# Tuning a minibinder against a RelE/ParE family toxin

The target is a type II toxin-antitoxin system RelE/ParE family toxin.

Target sequence: MAKRLVISKKAYTDIDKIVEFNNYRNKSKTYSEKFIKNLQKQLTLLVKHPLIGKHTDMPDTLLLVWDNYYIFYIDNEDTIEIRSIYHQRENVPFK

Starting binder: PLNVMIFEDDGEVQVWVQDEEGNMEGAALPESKKDEVLEFFSNPDRTIEEAAAFFEEHADIIIEF

Here is the predicted structure of the unmutated complex.
Amino acid sequence: MAKRLVISKKAYTDIDKIVEFNNYRNKSKTYSEKFIKNLQKQLTLLVKHPLIGKHTDMPDTLLLVWDNYYIFYIDNEDTIEIRSIYHQRENVPFK
Amino acid sequence: PLNVMIFEDDGEVQVWVQDEEGNMEGAALPESKKDEVLEFFSNPDRTIEEAAAFFEEHADIIIEF
Repeated sequence: MAKRLVISKKAYTDIDKIVEFNNYRNKSKTYSEKFIKNLQKQLTLLVKHPLIGKHTDMPDTLLLVWDNYYIFYIDNEDTIEIRSIYHQRENVPFK
Repeated sequence: PLNVMIFEDDGEVQVWVQDEEGNMEGAALPESKKDEVLEFFSNPDRTIEEAAAFFEEHADIIIEF
């Protein structure tokens, strides 16, 4: 029986922005392709170990610090929902 | 036809599919299912609906967008 990893519309947009920013900055798709592969791997590990994140001031929202990114997610019994992804140098509400 | 990306890492097979309309599905499957994945996607006429059904049957983790 499969577990679900749900990428919210906000998180999808966050990922798209990260990819576009790095493609522009690096003038290459190489970093973004590696980023997507490693992000997918990290998110599937998060499904297997949902309690590795830290509690935040937001209700029911957990934070995973991975690489240079903050990943905000919700752990629902059989579903992990990724709510947003920010680069550590961005101004985020909970840092 | 589907754009299919298959990655192997640490005992897992990770699959990402996107059709021409931009619809996407993803999954993580046990490495023991690698040959089934490769055989399934060797058919160039696979649809994203067929991929989603395959993932429901075989995957440990389904990634929804």

Every structure and change in binding described here is computed, not measured.

## Round 1: E64K

The binder's Glu64 forms a salt bridge with target Arg4 and backbone hydrogen bonds with Leu5 and Ile7. What does reversing its charge do?

Prediction: Binding is weaker in silico, so the starting design remains the reference, our best so far. The mutant cannot be placed reliably on the target, perhaps because lysine repels Arg4.

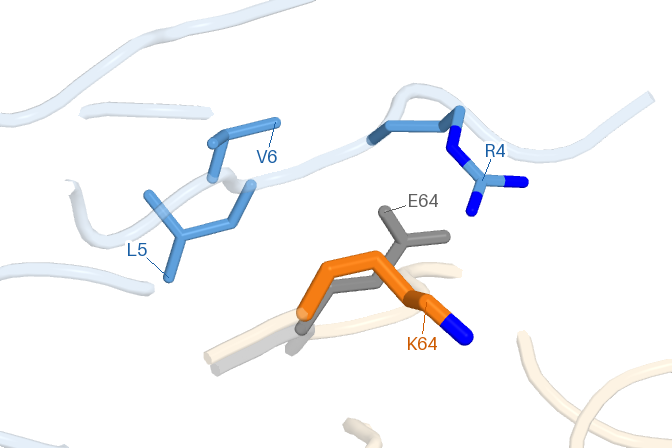
E64K beside target Arg4, Leu5 and Val6, with the old side chain gray, the new one orange and target residues blue. The close-ups each come from a single predicted structure, whose polar contacts are dashed; the text goes by what most predictions agree on, which may be fewer bonds.

## Round 2: S32D

Ser32, in the binder's first helix, makes no lasting contact with the target. Does aspartate here matter?

Prediction: Computed binding is about the same, and serine stays. Asp32 also sits outside the interface, which probably explains why.

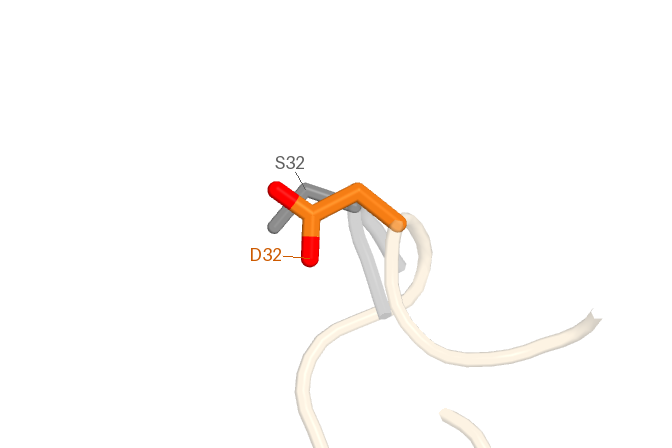
S32D, with no target residue near enough to draw.

## Round 3: I63Y

Ile63, on the binder's fourth strand, nestles against target Leu5, Ile7 and Gln40. How does a larger, aromatic tyrosine fare?

Prediction: The mutant underperforms in silico. Its position on the target becomes uncertain, suggesting that the ring fits poorly in isoleucine's space.

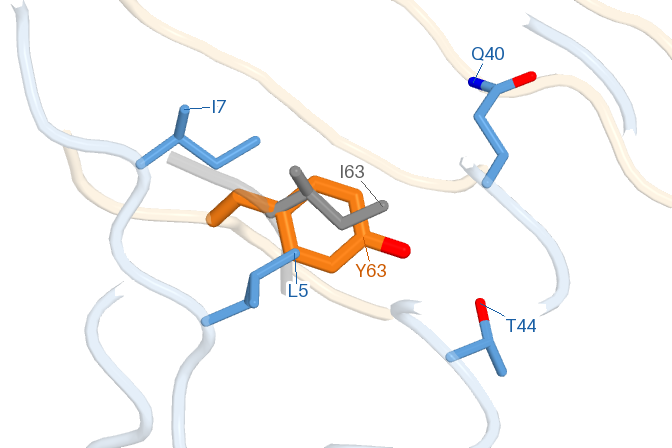
I63Y with target Leu5, Ile7, Gln40 and Thr44.

## Round 4: W16I and D60M

The binder's Trp16, on the second strand, rests on target helix residues Ile36 and Gln40, while its Asp60 pairs backbones with target Lys3. What happens when they become isoleucine and methionine?

Prediction: The pair is predicted to bind far better and becomes the reference. Both new residues keep the old partners. Binder Met5 gains contact with target Lys37, and binder Phe7 with Lys41. The binder's Gln14 trades packing against Gln40 and Lys41 for a hydrogen bond to Gln40, and its Ala28 eases off target Thr44. A smaller residue 16 may let the sheet settle against the helix, but neither mutation can be credited alone.

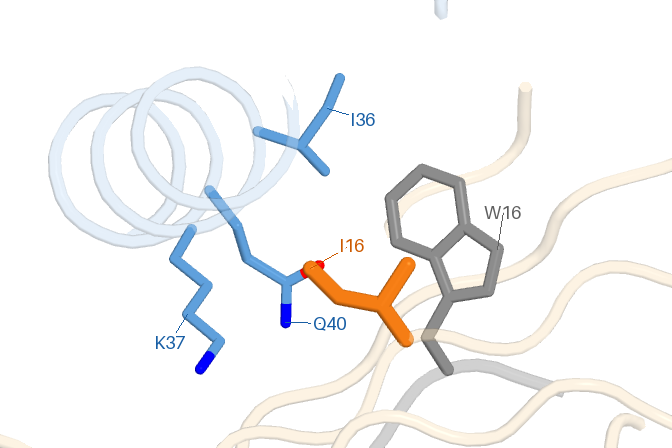
W16I with target Ile36, Lys37 and Gln40.

## Round 5: F7I

Phe7, on the binder's first strand, lies against target Lys37 and Lys41. Can isoleucine do the same job?

Prediction: Modelled binding is far weaker. Ile7 reaches only Lys37, and among other shifts the binder loses hydrogen bonds from Gln14 to target Gln40 and from Gly22 to target Tyr12. The phenyl ring may be better shaped to span both lysines' hydrocarbon stems.

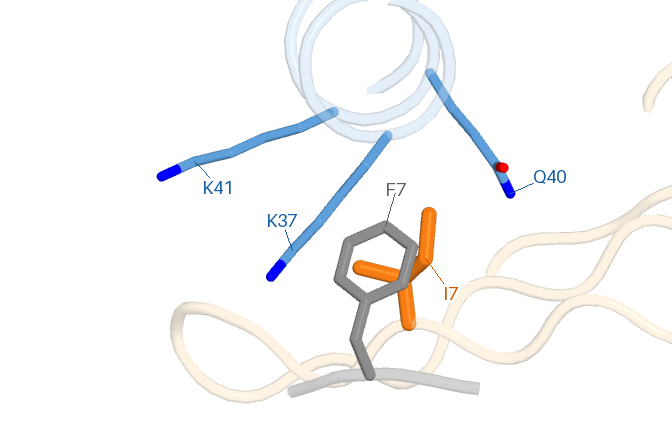
F7I with target Lys37, Gln40 and Lys41.

## Round 6: A27P

The backbone of Ala27, on the binder's third strand, hydrogen-bonds to target Gln40. What does proline do here?

Prediction: It is predicted to weaken binding greatly, and no trustworthy complex emerges. Proline lacks a backbone NH and restricts strand geometry, so it may disrupt that bond or the sheet itself.

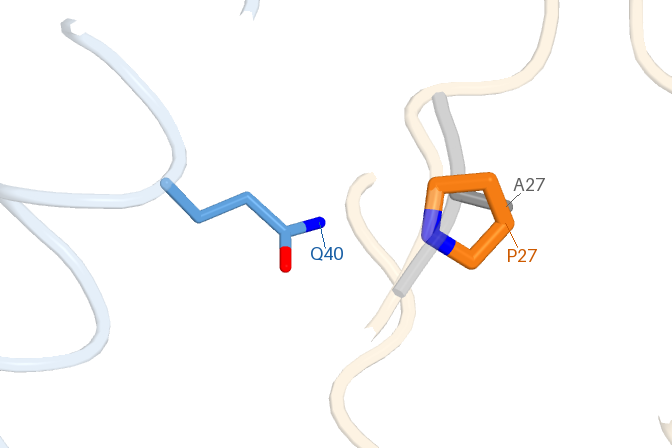
A27P laid onto the reference's pose, beside target Gln40.

## Round 7: E64I

Besides its salt bridge to target Arg4 and its backbone pairing, binder Glu64 now touches target Val6. What if it becomes an uncharged isoleucine?

Prediction: The mutant performs comparably in silico, and glutamate stays. Ile64 loses the salt bridge but keeps the other contacts. The bridge thus looks replaceable, and lysine's trouble was more likely its positive charge.

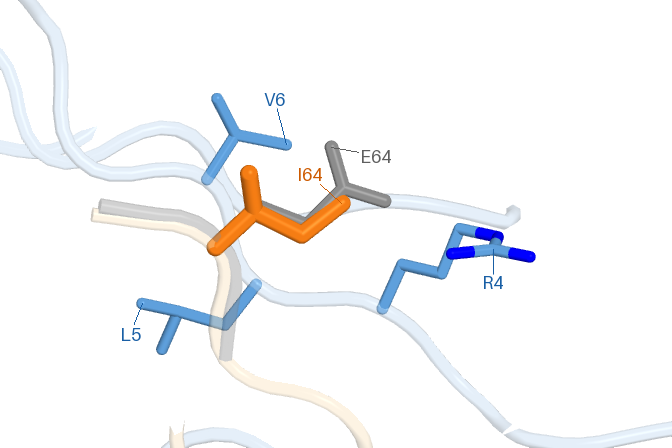
E64I with target Arg4, Leu5 and Val6.

## Round 8: E25L

Glu25, on the binder's third strand, has no consistent partner on the target. Does leucine change anything?

Prediction: Yes, predicted binding is stronger, and E25L joins the reference. Leu25 has no consistent partner either, so contacts do not explain the gain. Leucine may simply suit the strand better.

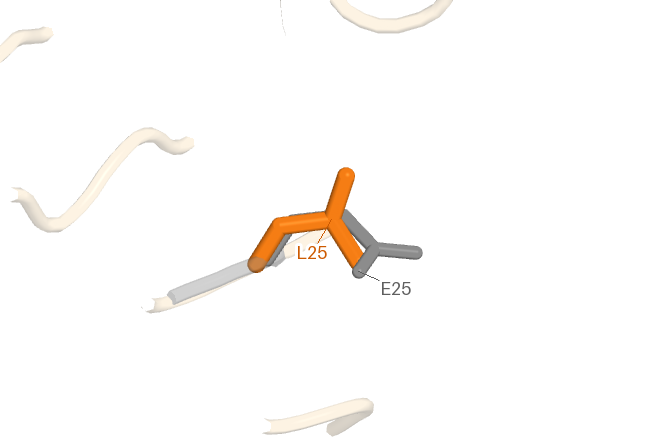
E25L, with no target residue close enough to show.

## Round 9: E12L

Glu12, on the binder's second strand, makes a salt bridge with target Lys48. What follows if leucine removes the charge?

Prediction: Expected binding hardly changes, and the reference stands. Leu12 only grazes Lys48, and binder Ile61 loses contact with that lysine. However, binder Asp10 takes over the salt bridge, which may compensate.

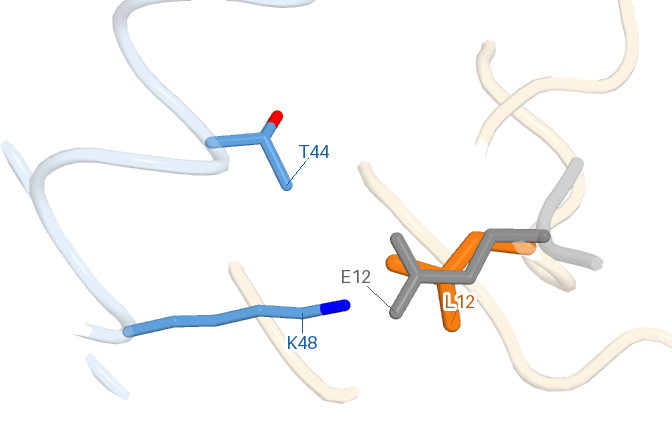
E12L with target Thr44 and Lys48.

## Round 10: I62E

Ile62, on the binder's fourth strand, touches target Ala2 and forms backbone hydrogen bonds with Lys3 and Leu5. How does glutamate do near the target's positive Lys3 and Arg4?

Prediction: It is predicted to bind far worse, with no dependable placement. Branched, hydrophobic isoleucine favors strand structure, which may count for more here than complementary charge.

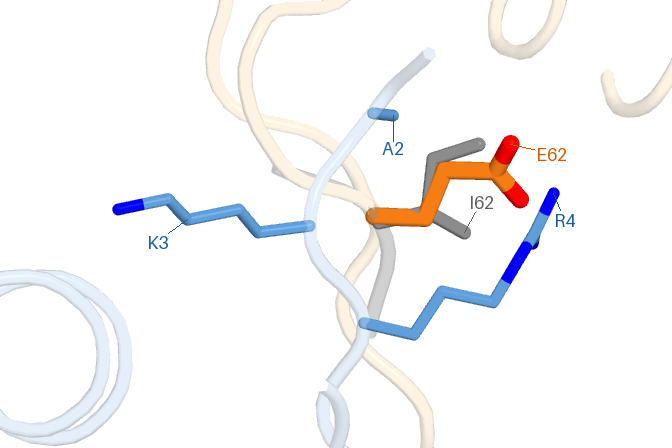
I62E laid onto the reference's pose, with target Ala2, Lys3 and Arg4.

## Round 11: F65Y

The binder's last residue, Phe65, leans on target Ile7 and Tyr12. What does adding a hydroxyl to its ring do?

Prediction: This mutant outperforms in silico and becomes the reference. Tyr65 keeps both contacts and adds a hydrogen bond to target Gln40, the likely source of the gain.

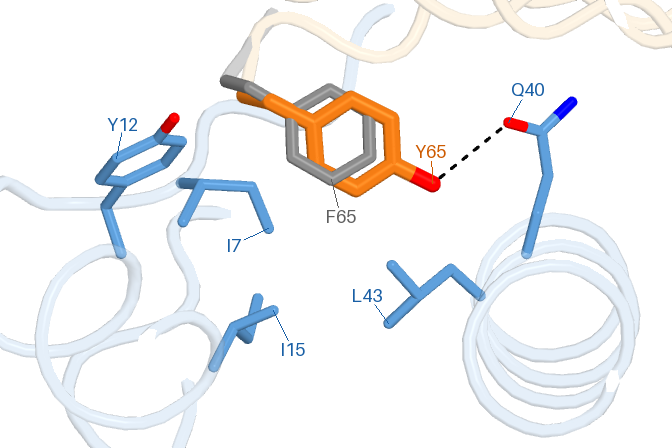
F65Y with target Ile7, Tyr12, Ile15, Gln40 and Leu43.

## Round 12: A28K

Ala28, on the binder's third strand, just brushes target Thr44. What comes of lysine's longer reach?

Prediction: Computed binding is much weaker, and the binding arrangement becomes unclear. There is probably too little room beside the target helix for a long, charged side chain.

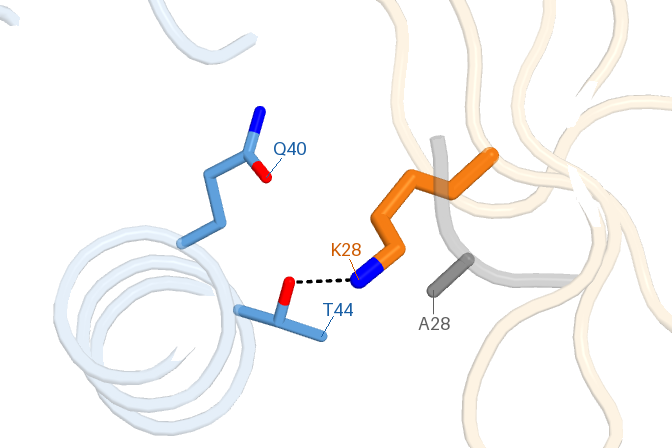
A28K with target Gln40 and Thr44.

## Round 13: I63G

Binder Ile63 now sits against target Leu5, Gln40 and Leu43. What if glycine removes the side chain?

Prediction: The mutant underperforms by a wide margin in silico and has no well-defined placement. Glycine likely leaves a cavity and loosens the strand. Together with tyrosine's result, this suggests a site selective for size and shape.

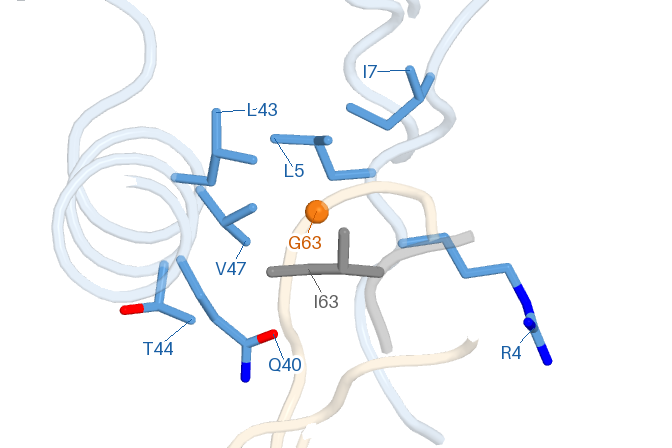
I63G laid onto the reference's pose, with target Arg4, Leu5, Ile7, Gln40, Leu43, Thr44 and Val47.

## Round 14: F7L and I63Q

The binder's Phe7 spans target Lys37 and Lys41, and its Ile63 meets Leu5, Gln40 and Leu43. Can leucine and glutamine, respectively, stand in?

Prediction: Together they are predicted to weaken binding sharply, leaving the complex too uncertain to read contacts from. Polar glutamine in a largely hydrophobic site could be responsible, as could the lost ring, or both.

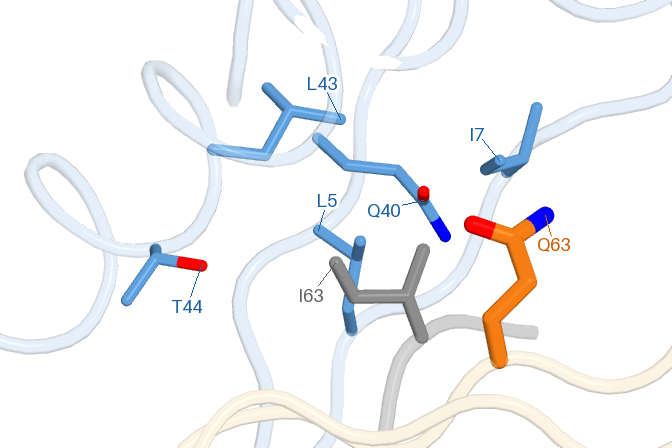
I63Q with target Leu5, Ile7, Gln40, Leu43 and Thr44.

## Round 15: F7Y and M24Q

Binder Phe7 covers target Lys37 and Lys41, while Met24, on the binder's third strand, contacts target Ile36. How do the more polar tyrosine and glutamine compare?

Prediction: The pair is predicted to bind worse. Tyr7 retains only Lys37, and Gln24 scarcely reaches Ile36. Either loss of packing could explain the result.

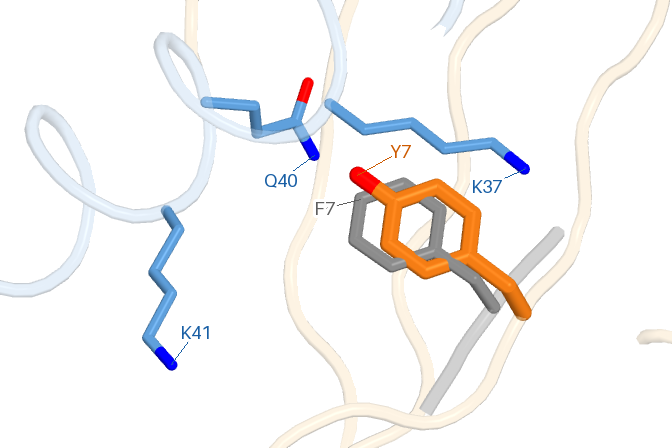
F7Y with target Lys37, Gln40 and Lys41.

## Round 16: E12D

Binder Glu12 still pairs with target Lys48. Does shortening it to aspartate matter?

Prediction: Modelled binding is essentially unchanged, so glutamate stays. Asp12 keeps the salt bridge, probably helped by lysine's flexibility. Elsewhere, binder Gln14 gains a hydrogen bond to target Thr44, and binder Met24 loses contact with target Ile36.

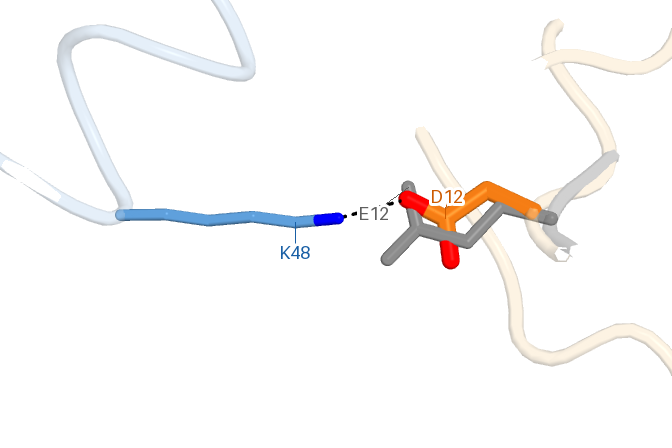
E12D with target Lys48.

## Round 17: Q14N and E64D

The binder's Gln14 hydrogen-bonds to target Gln40, and its Glu64 engages the target strand from Arg4 to Ile7. What if each is shortened by one carbon?

Prediction: The pair roughly matches the reference in silico and is not kept. Both residues preserve their contacts, suggesting some tolerance for length. Binder Ile62 gains contact with target Arg4, while binder Met5 parts from target Glu33.

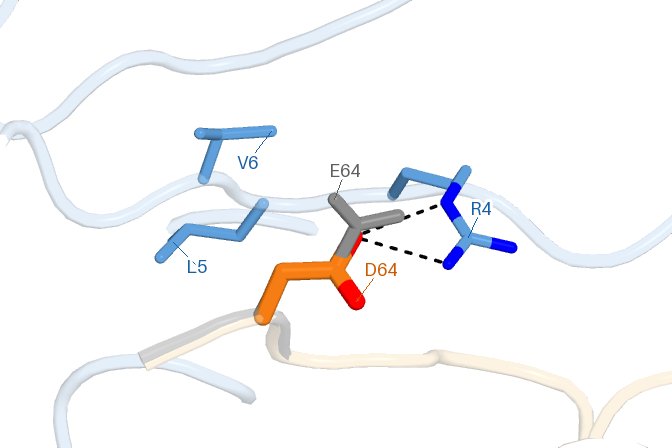
E64D with target Arg4, Leu5 and Val6.

## The design with W16I, E25L, D60M and F65Y

The best design overall comes from round 11 and is predicted to bind far better than the start.

Final binder: PLNVMIFEDDGEVQVIVQDEEGNMLGAALPESKKDEVLEFFSNPDRTIEEAAAFFEEHAMIIIEY

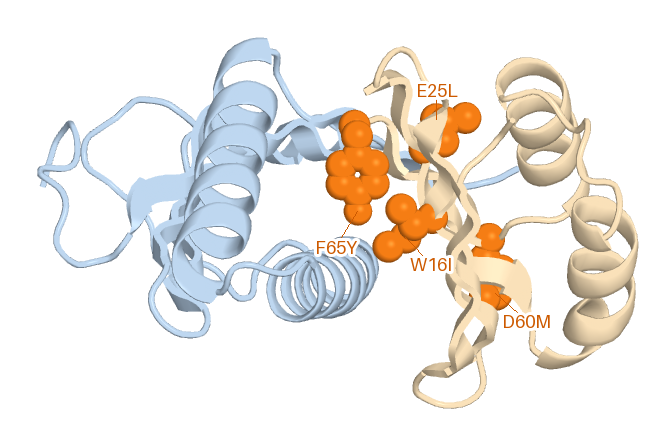
The final complex, with the target pale blue, the binder pale orange and side chains that differ from the start as orange spheres.

## What this target wants

The predictions favor a binder strand, residues 60 to 64, that pairs backbones with target Lys3 to Ile7 and carries branched hydrophobic side chains. Binder Ile62 is preferred over glutamate, and Ile63, against target Leu5 and Leu43, over both tyrosine and glycine. Binder Ile61 adds packing against target Thr44, Val47 and Lys48.

Along the target helix, they favor phenylalanine at binder position 7, across Lys37 and Lys41, and a small residue at 28. The binder's hydrophobic Ile16 and Met24 cover target Ile36, though Ile16's benefit is seen only together with Met60. Target Gln40 is a hub for hydrogen bonds from the binder's Gln14, Tyr65 and the backbones of Val15 and Ala27. Away from the interface, leucine is favored over glutamate at binder position 25.

The salt bridges at binder positions 12 and 64 look negotiable, since each tolerates a hydrophobic residue or a shorter acid. The predictions argue against lysine at 28 or 64, proline at 27, and giving up the hydrophobic fit at 7, 62 or 63.